# Building a Minibinder Against a DUF3237 Domain-Containing Protein

The target is a DUF3237 domain-containing protein from Actinomycetes.

Target sequence: MKLEERFTIQIKVGEVADVGVGPAGLRRFVQAASGTIKGAGLDAALLSGGGDWLVAGPDGHARADIRYTAVTADGAHLYIQGSGLIELNEATQAAIGAGQPSDFGDHYLRIVFSIETGDSRYAWLNTTVFVSEGRFREGGAIEYVVSSVN

Starting binder sequence: DDDEDLERFIREMRRKIRRLLREGEFNLVGYLFFIFVGKRSKSPKDSPEFKRMRRVFRELLAEYREYRRRQ

The two are predicted to dock like this:
Amino acid sequence: MKLEERFTIQIKVGEVADVGVGPAGLRRFVQAASGTIKGAGLDAALLSGGGDWLVAGPDGHARADIRYTAVTADGAHLYIQGSGLIELNEATQAAIGAGQPSDFGDHYLRIVFSIETGDSRYAWLNTTVFVSEGRFREGGAIEYVVSSVN
Amino acid sequence: DDDEDLERFIREMRRKIRRLLREGEFNLVGYLFFIFVGKRSKSPKDSPEFKRMRRVFRELLAEYREYRRRQ
């Protein structure tokens, strides 16, 4: 099988809510205040209400639990779900806690995305496995470069 | 009181993180930084409490980076 880079998801982080330690572990909500999806014929903007309900563990990793809804410029609605791992190393801490940007090689940050839509123009999204790597950008932004598993 | 509780939290976190850095337990260090940021986020960004914790965070992050260079 082969990976093909398809599109980039850009997220502007909004509110952060520390849910704290519950039955599932140490949970934190990271709001996606806004965002874009661009590439492979996609030109979409995130609707409100999305975010990452991640769980951090003593193994120095957080487990992402992402939900987004997006709308393309030509009116298709997309449901996006993501899960994966965020290494909590010094580069990640500098980004999260001090607003410093990072690059893809600075940490293990891997999210598997699934995307659903009822719009036939984008039906290929329904039958594709997506993998991504992420990095932190200026101003509390997150960038995911997303590849299809072909 | 709340000020005493905050200073105890900072002192304990500083001690734990420094010990774990010396021991090379970087996964636990990452987890403790995550907890520290969560505690800091409960205070308004312009509060003395947030600013106090931000300074401590930056101090500990510099120490973390130094230990990583030795790897």
């Amino acid at each position: 099988m082969k990976l093909e880079e398809r599109f980039t998801i850009q997220i502007k982080v909004g509110e952060v809510a520390d849910v704290g330690v519950g039955p599932a572990g140490l949970r934190r909500f990271v709001q996606a205040a806004s965002g874009t999806i661009k590439g492979a014929g996609l030109d979409a903007a995130l609707l409100s209400g999305g975010g990452d309900w991640l769980v951090a563990g003593p193994d120095g990793h957080a487990r992402a639990d992402i939900r987004y809804t997006a709308v393309t410029a030509d009116g298709a609605h997309l449901y996006i779900q993501g899960s994966g791992l965020i290494e909590l190393n010094e580069a990640t801490q500098a980004a999260i806690g001090a607003g410093q940007p990072s690059d893809f090689g600075d940490h293990y940050l891997r999210i598997v995305f699934s995307i659903e839509t009822g719009d036939s123009r984008y039906a290929w999204l329904n039958t594709t496995v997506f993998v991504s790597e992420g990095r932190f950008r200026e101003g509390g932004a997150i960038e995911y470069v997303v590849s299809s598993v072909n | 009181d709340d000020d005493e509780d905050l200073e105890r939290f900072i002192r304990e976190m500083r001690r734990k993180i420094r010990r774990l850095l010396r021991e090379g337990e970087f996964n636990l260090v990452g987890y403790l930084f995550f907890i520290f940021v969560g505690k800091r986020s409960k205070s308004p960004k312009d509060s003395p409490e947030f600013k106090r914790m931000r300074r401590v965070f930056r101090e500990l992050l510099a120490e973390y980076r130094e230990y990583r260079r030795r790897q």

Everything here is computed, not measured: a structure prediction model supplies the complexes, and each effect on binding is read from how it scores the interface.

1. The first step combines N27S and F34L, both on the binder's second helix. Asn27 sits against the target's Asp59 and Gly60. Phe34 reaches into a pocket formed by the target's Leu26, Arg28, Leu54, Ala56 and Leu88, and its backbone hydrogen-bonds to Arg28. With both mutations, the binder is much less likely to bind, by the model, so the reference keeps Asn27 and Phe34. The complex is no longer predicted with confidence, which leaves no new contacts to read. Leucine is greasy but smaller than phenylalanine and has no aromatic ring, so it may fill the pocket poorly. The share due to N27S is unknown.

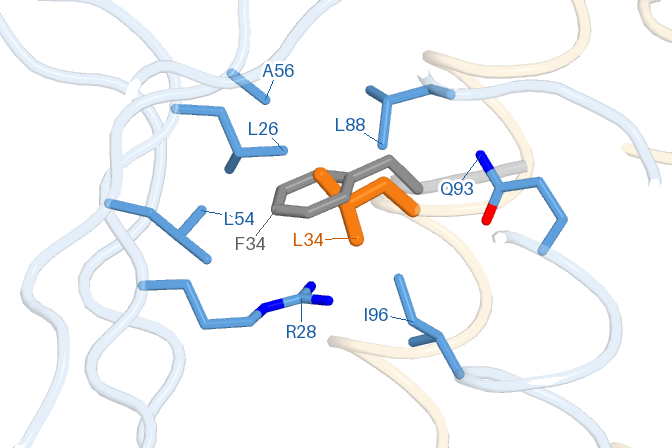
Binder mutation F34L, with the old side chain in gray, the new one in orange and the target's Leu26, Arg28, Leu54, Ala56, Leu88, Gln93 and Ile96 in blue. Throughout, dashed lines are the polar contacts of just the one model drawn; the text goes by what most predictions agree on, which may be fewer bonds.

2. Next come V37G on the second helix and F57Q on the third. Val37 only grazes the target's Arg28, Ile96 and Gly97, while Phe57 lies against Gln93 and Gly97. Computed binding drops sharply, and both mutations are discarded. Again the model cannot settle on a reliable placement. Glycine removes a side chain and tends to loosen helices, and glutamine swaps a greasy ring for a polar chain; either could hurt, and the pair does not say which matters more.

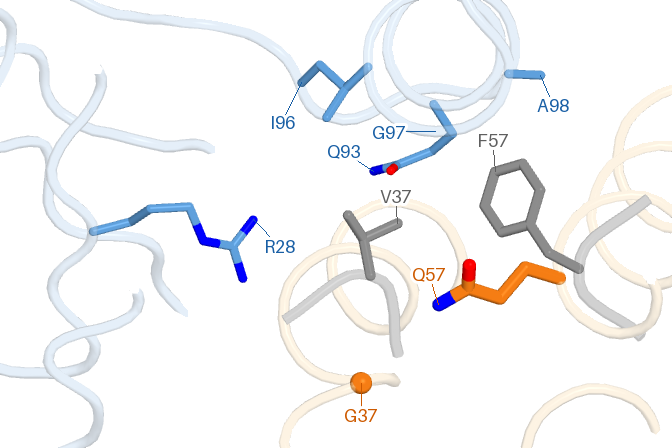
Binder mutations F57Q and V37G, laid onto the earlier design's pose, near the target's Arg28, Gln93, Ile96, Gly97 and Ala98.

3. This step pairs R40Q with R65N. The side chain of Arg40, on the second helix, hydrogen-bonds to the backbone of the target's Gly97 and rests against that residue. Arg65, on the third helix, lies along Glu90 and hydrogen-bonds to Gln100. The double mutant falls far behind in the prediction, and the reference stays unchanged. No trustworthy interface remains to compare. Both mutations shorten the side chain and remove a positive charge, and at position 65 that charge probably suits the nearby acidic Glu90.

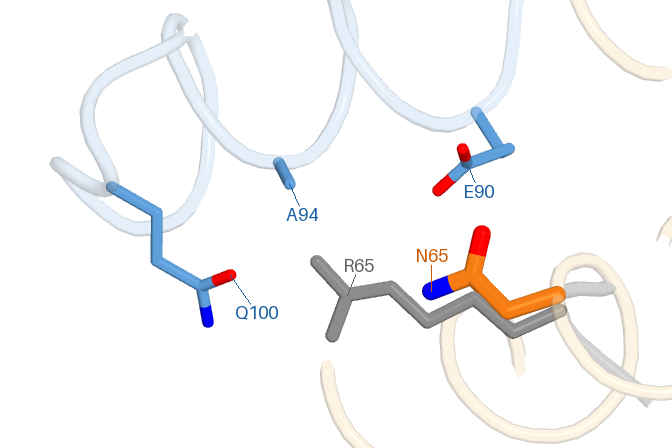
Binder mutation R65N, laid onto the earlier design's pose, near the target's Glu90, Ala94 and Gln100.

4. R68K is tried alone. Arg68, on the third helix, rests against the target's Glu90. The lysine version comes out behind in the prediction, by a clear but not drastic margin, and Arg68 stays. Lys68 makes no lasting contact with the target, and the backbone hydrogen bond from the binder's Gly30 to Gln93 disappears as well. Lysine keeps the positive charge, so charge alone does not account for the drop; arginine's broader, flatter end group may simply hold on to Glu90 better here.

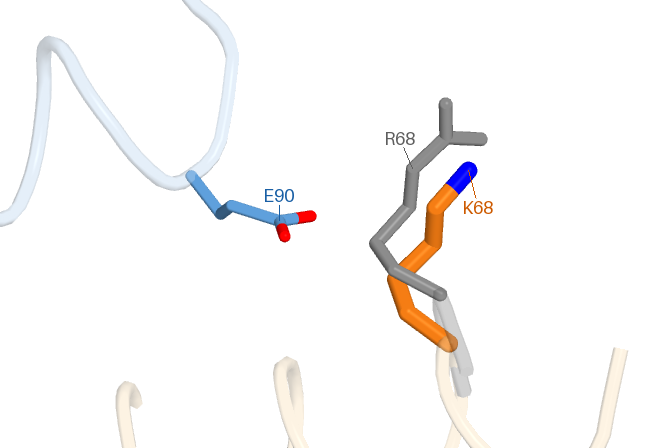
Binder mutation R68K beside the target's Glu90.

5. V37I and S41I are made together on the second helix. Val37 has only a slight touch on the target's Arg28, Ile96 and Gly97, and Ser41 a similarly slight one on Asp18. The pair is more likely to bind, by the model, and both isoleucines are carried forward in a new reference. Ile37 now sits firmly against Ile96 and Gly97, and Ile41 against Val16 and Arg28, although the Gly30 backbone bond to Gln93 is lost. Larger greasy side chains probably cover more of the target's nonpolar surface. The two mutations share the credit, since neither is tested alone.

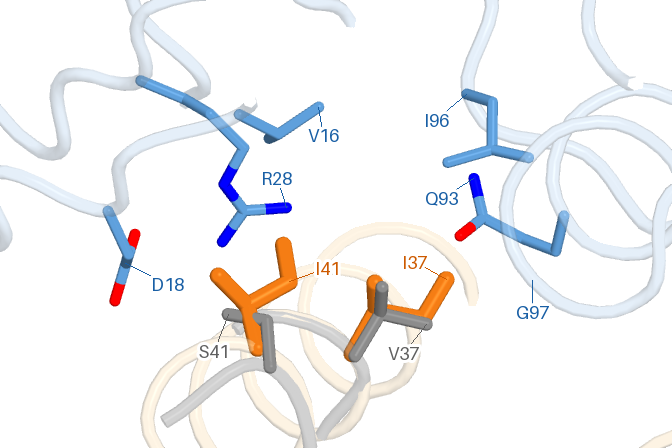
Binder mutations V37I and S41I near the target's Val16, Asp18, Arg28, Gln93, Ile96 and Gly97.

6. L28F and I41V follow, again on the second helix. Leu28 touches the target's Pro58, and Ile41 touches Val16 and Arg28. Computed binding goes down, and the reference keeps Leu28 and Ile41. Phe28 still meets Pro58, but Val41 reaches only Val16, even as the Gly30 backbone bond to Gln93 returns. Valine is slightly smaller than isoleucine, which may explain the lost contact with Arg28. Whether the phenylalanine also costs something cannot be told from this pair.

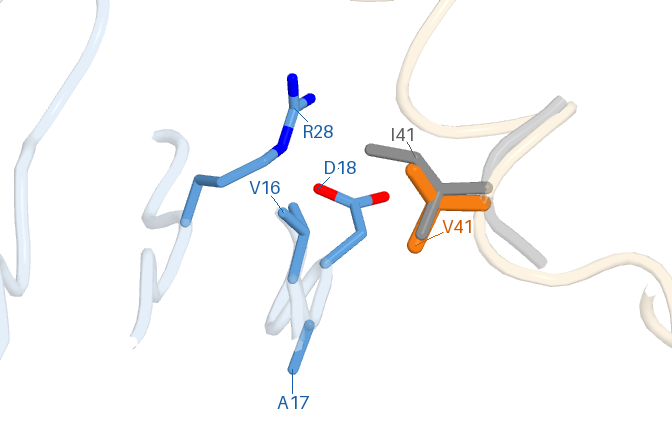
Binder mutation I41V near the target's Val16, Ala17, Asp18 and Arg28.

7. Here two aromatic residues shrink together: F33V on the second helix and F57V on the third. Phe33 lies against the target's Gln93, and Phe57 against Gln93, Gly97 and Ala98. The design drops far behind in the prediction, and both phenylalanines stay. Val33 keeps its contact with Gln93, but Val57 has only a faint touch on Gly97. Gly30, Phe34 and Ile37 all gain contacts with Gln93, while Ile37 leaves Ile96 and Arg65 loses its hydrogen bond to Gln100. Valine is probably too small to replace the ring at position 57, though F33V may contribute too.

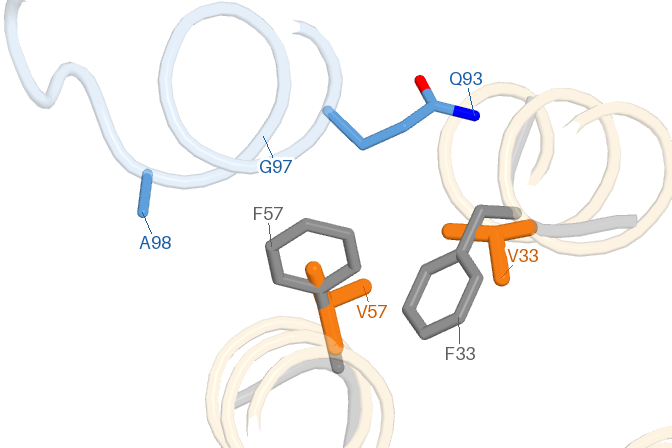
Binder mutations F57V and F33V near the target's Gln93, Gly97 and Ala98.

8. Y64V and R65E are neighbors on the third helix. Tyr64 sits against the target's Asn89 and Glu90; Arg65 lies along Glu90 and hydrogen-bonds to Gln100. The pair is less likely to bind, by the model, and neither mutation is kept. Val64 retains Glu90 but loses Asn89, and Glu65 makes only weak contact with Glu90 and Gln100. New contacts from Ile37 to Gln93 and from Arg58 to Ala98 do not make up the difference. Placing a glutamate beside the target's Glu90 sets two negative charges against each other, a likely part of the cost.

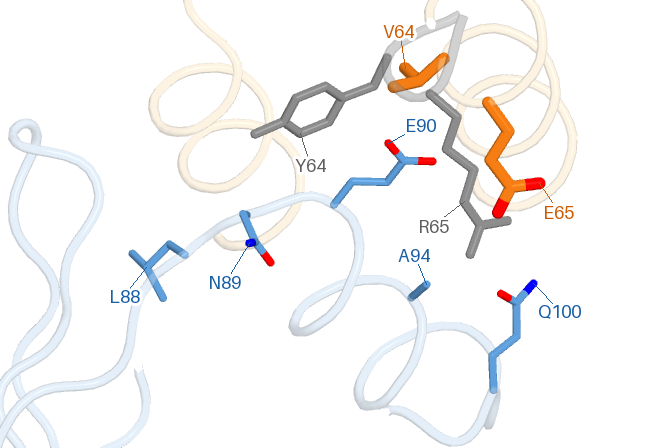
Binder mutations R65E and Y64V near the target's Leu88, Asn89, Glu90, Ala94 and Gln100.

9. Y31I and F34Y change two aromatic residues on the second helix. Tyr31 covers the target's Leu26, Ala56, Gly57 and Pro58. Phe34 fills the pocket of Leu26, Arg28, Leu54, Ala56 and Leu88, with its backbone bonded to Arg28. Predicted binding collapses, and the reference keeps both residues. The model offers no dependable arrangement for the variant. Isoleucine lacks tyrosine's ring, while tyrosine at 34 brings a polar hydroxyl into a largely greasy pocket; both are plausible causes, and they are not separated.

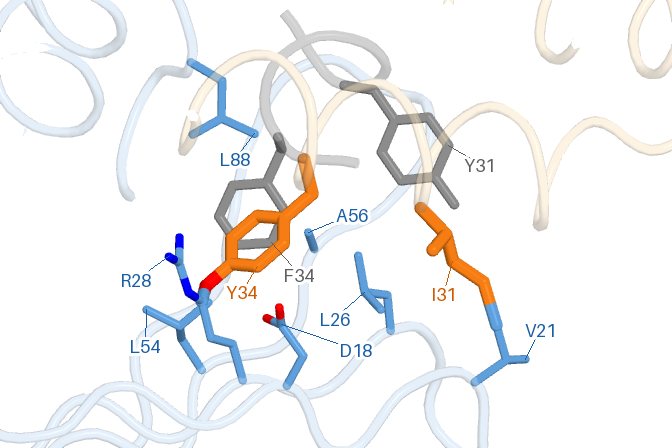
Binder mutations F34Y and Y31I near the target's Asp18, Val21, Leu26, Arg28, Leu54, Ala56 and Leu88.

10. F34Y appears again, now with N27D. Asn27 borders the target's Asp59 and Gly60, and Phe34 occupies the same greasy pocket as before. This combination, too, is much less likely to bind, by the model, and is set aside. Confidence in the complex is lost, so its contacts cannot be compared. The added hydroxyl at 34 remains a reasonable suspect, and an aspartate at 27 would put a negative charge near the target's own Asp59.

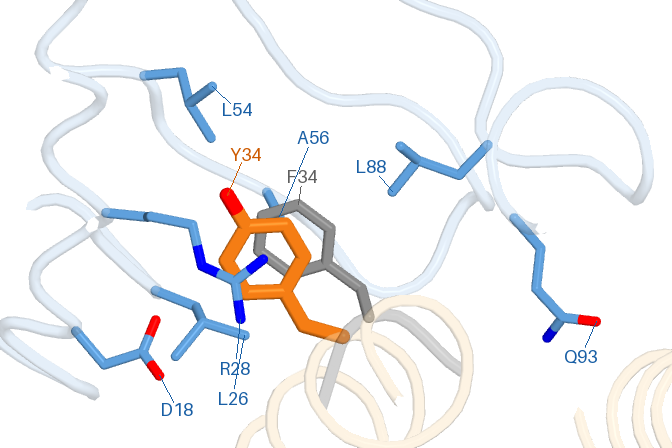
Binder mutation F34Y near the target's Asp18, Leu26, Arg28, Leu54, Ala56, Leu88 and Gln93.

11. Y31A on the second helix is joined by L61I on the third. Tyr31 covers Leu26, Ala56, Gly57 and Pro58 of the target, and Leu61 sits against Glu90 and Ala94. Computed binding falls a long way, so Tyr31 and Leu61 remain. The prediction becomes too uncertain to show what replaces their contacts. Alanine gives up nearly all of tyrosine's bulk, whereas L61I only changes the shape of a similarly sized greasy chain, so Y31A looks the likelier main cause, though this is not isolated.

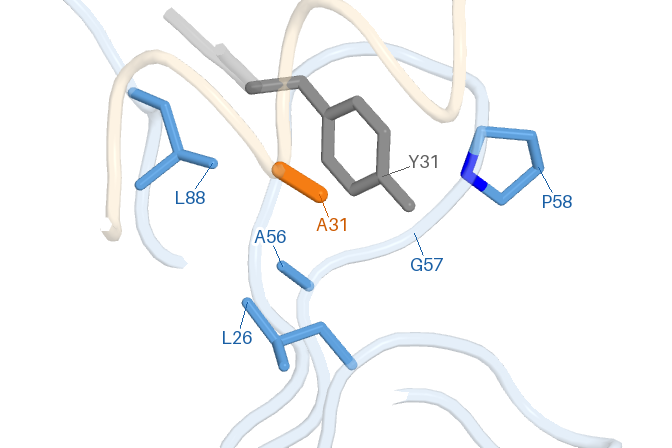
Binder mutation Y31A near the target's Leu26, Ala56, Gly57, Pro58 and Leu88.

12. F34L returns, this time with L61Q. Phe34 fills its pocket and bonds through its backbone to the target's Arg28; Leu61 rests against Glu90 and Ala94. The variant lands far behind in the prediction, and the reference is unchanged. There is no reliable interface to inspect. Leucine is again smaller than the ring it replaces, and glutamine puts a polar group where a greasy one met Ala94. Either may contribute.

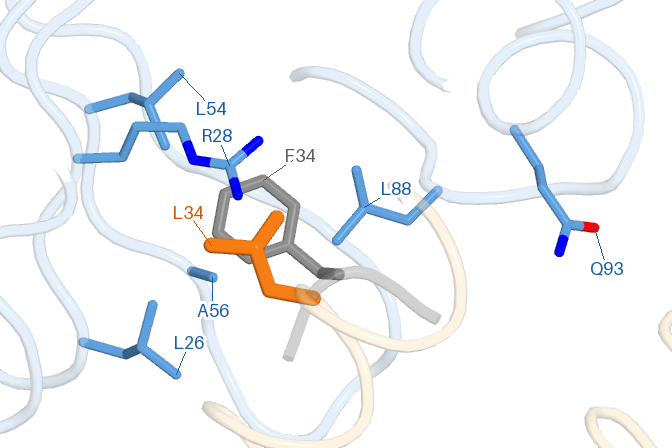
Binder mutation F34L near the target's Leu26, Arg28, Leu54, Ala56, Leu88 and Gln93.

13. R40Y is a single mutation. Arg40 rests against the target's Gly97, and its side chain hydrogen-bonds to that residue's backbone. The tyrosine version is much less likely to bind, by the model, and Arg40 stays. Yet Tyr40 makes the same kinds of contact with Gly97. The changes lie elsewhere: Ile41 loses Arg28, Lys42 loses its salt bridge with Asp18 and Tyr64 loses Asn89, while Gly30 and Ile37 gain contacts with Gln93 and Arg54 gains a hydrogen bond to the backbone of Ala98. The contacts at position 40 do not explain so large a drop; the bulky, uncharged ring may disturb its surroundings.

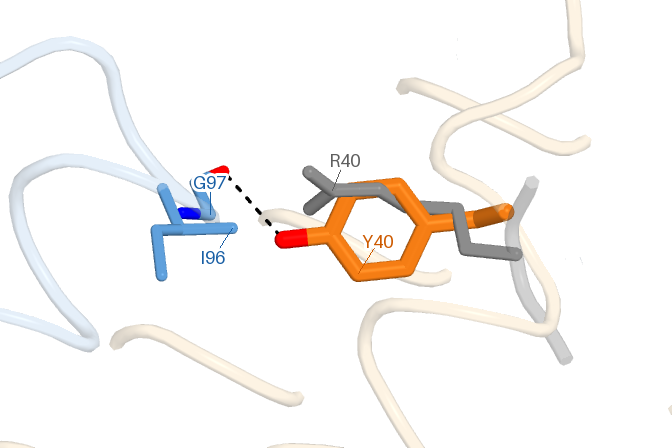
Binder mutation R40Y near the target's Ile96 and Gly97.

14. Y64F is also made alone. Tyr64, on the third helix, sits against the target's Asn89 and Glu90. Phenylalanine comes out ahead in the prediction, and Phe64 is carried forward in a new reference. It touches the same two target residues, while Phe57 loses its contact with Gln93. The contact list therefore does not explain the gain. The only chemical difference is the missing hydroxyl, so a plain ring may be less costly to bury here.

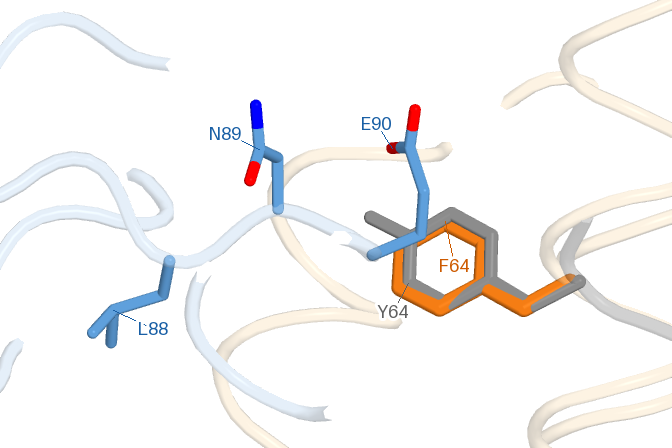
Binder mutation Y64F near the target's Leu88, Asn89 and Glu90.

15. L28P and Y31W come together on the second helix. Leu28 touches the target's Pro58, and Tyr31 spreads over Leu26, Ala56, Gly57 and Pro58. Computed binding plunges, and the reference keeps both original residues. The model can no longer place the binder convincingly. Proline commonly disrupts helices, which makes L28P a strong suspect. Tryptophan is aromatic but larger than tyrosine and may not fit the same space; its own effect stays hidden.

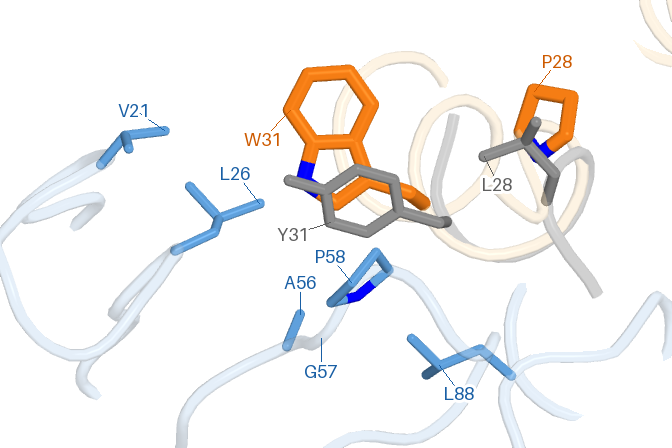
Binder mutations Y31W and L28P near the target's Val21, Leu26, Ala56, Gly57, Pro58 and Leu88.

16. F34L is now paired with F57L. Phe34 still fills the pocket around Leu26, Arg28, Leu54, Ala56 and Leu88, and Phe57 in this reference touches the target's Gly97. The double mutant is much less likely to bind, by the model, and both phenylalanines are retained. No firm interface survives for comparison. Two aromatic rings are lost at once, and the smaller leucines probably leave space unfilled, but the damage cannot be divided between them.

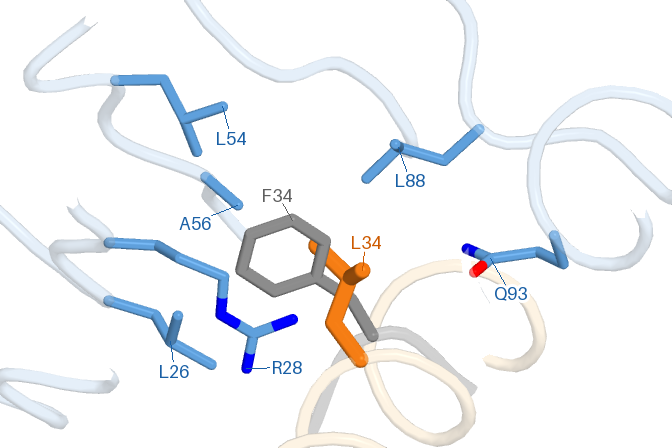
Binder mutation F34L near the target's Leu26, Arg28, Leu54, Ala56, Leu88 and Gln93.

17. R68K is tried again, on a reference that now carries Ile37, Ile41 and Phe64. Arg68 here rests against the target's Glu90 and forms a salt bridge with it. This time computed binding is about the same, and the reference keeps Arg68. Lys68 stays in contact with Glu90, although the salt bridge is no longer seen. Both residues are positively charged, which likely explains why the exchange is tolerated when the contact survives.

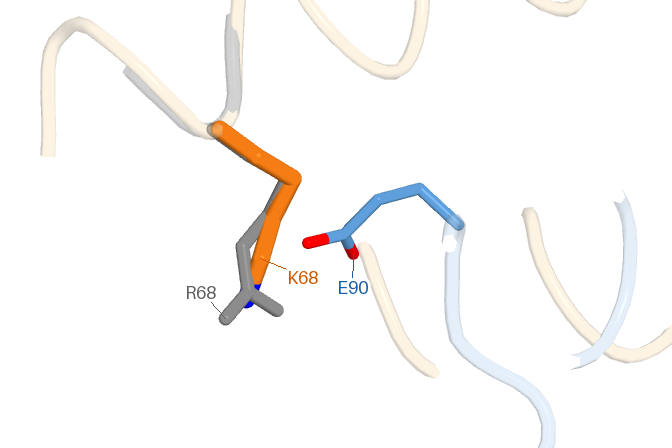
Binder mutation R68K beside the target's Glu90.

18. K42Y on the second helix is combined with F64Y, which restores the earlier tyrosine on the third. Lys42 lies beside the target's Asp18 and forms a salt bridge with it; Phe64 sits against Asn89 and Glu90. The pair falls far behind in the prediction, and neither mutation is kept. The modelled complex loses its certainty. Since Tyr64 was present in earlier references with confident interfaces, K42Y, which removes a positive charge facing Asp18, is the likelier source of most of the loss.

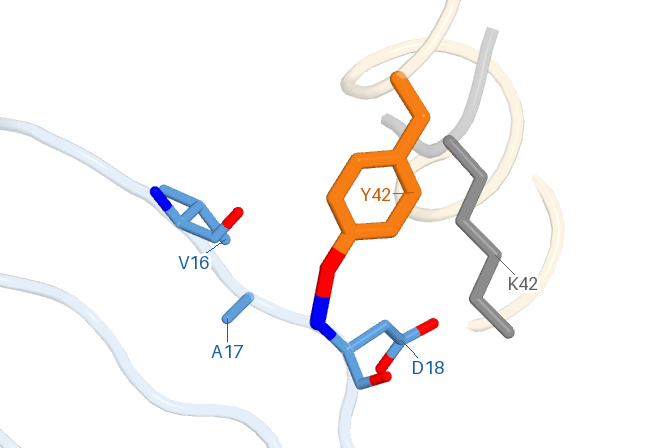
Binder mutation K42Y near the target's Val16, Ala17 and Asp18.

19. K39E and R65K are made together. Lys39, on the second helix, has no lasting contact with the target, while Arg65, on the third, lies along Glu90 and hydrogen-bonds to Gln100. The pair is more likely to bind, by the model, and Glu39 and Lys65 both enter the reference. Lys65 preserves both of arginine's contacts, and Glu39 still touches nothing consistently. Ile41 loses Arg28, and Lys42 loses its contact and salt bridge with Asp18. Keeping a positive charge at 65 fits the acidic Glu90, but the contacts do not explain the gain, and the two mutations share it.

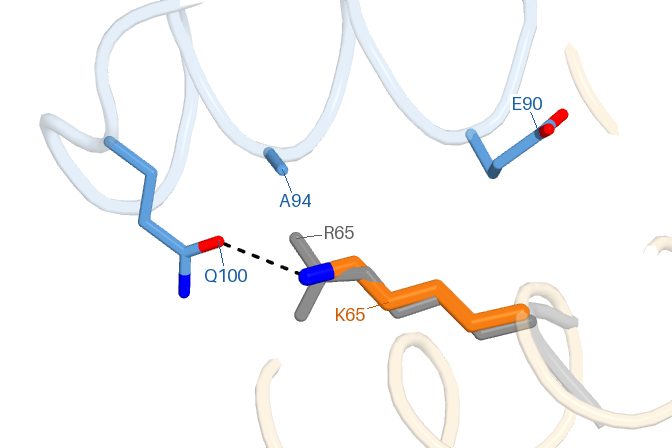
Binder mutation R65K near the target's Glu90, Ala94 and Gln100.

The best design overall is this last reference, which carries V37I, K39E, S41I, Y64F and R65K. It is far more likely to bind than the starting binder, by the model, and its interface is predicted with confidence.

Final binder sequence: DDDEDLERFIREMRRKIRRLLREGEFNLVGYLFFIFIGERIKSPKDSPEFKRMRRVFRELLAEFKEYRRRQ

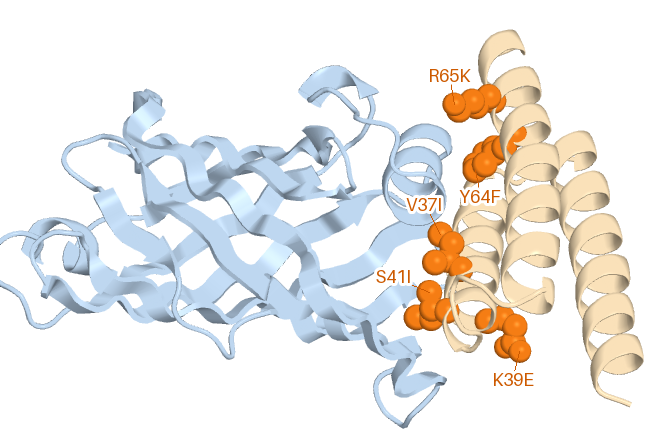
The whole final complex, with the target in pale blue, the binder in pale orange and the side chains that differ from the start as orange spheres.

## What this target wants from a binder

The predictions favor a greasy, aromatic core on the binder's second helix. Phenylalanine at 34 suits the pocket of Leu26, Arg28, Leu54, Ala56 and Leu88; leucine and tyrosine both accompany large losses there, whatever the partner mutation. Tyrosine at 31 covers Leu26 through Pro58, and alanine, isoleucine and tryptophan all appear in failed predictions, though never alone. Farther along, isoleucines at 37 and 41 are favored as a pair against Ile96, Gly97 and Val16.

On the third helix, phenylalanine at 57 looks worth keeping near Gly97, since glutamine, valine and leucine all coincide with steep drops. Phenylalanine at 64 has clearer support, because it improves on tyrosine when changed alone. Leucine at 61 is a cautious choice beside Glu90 and Ala94.

Around Glu90, positive charge is favored: lysine or arginine at 65, and arginine at 68, where lysine is neutral at best. Arginine at 40 should stay, as tyrosine alone is costly there even with its contacts to Gly97 intact. Lysine at 42 is safer than tyrosine, although its bond to Asp18 is absent from the best design and so does not seem essential.

The predictions advise against shrinking the aromatic residues, adding polar groups to the greasy pocket, placing negative charge beside Glu90, and putting proline or glycine in the second helix. Where mutations were made in pairs, these remain well-founded suspicions, best checked one mutation at a time.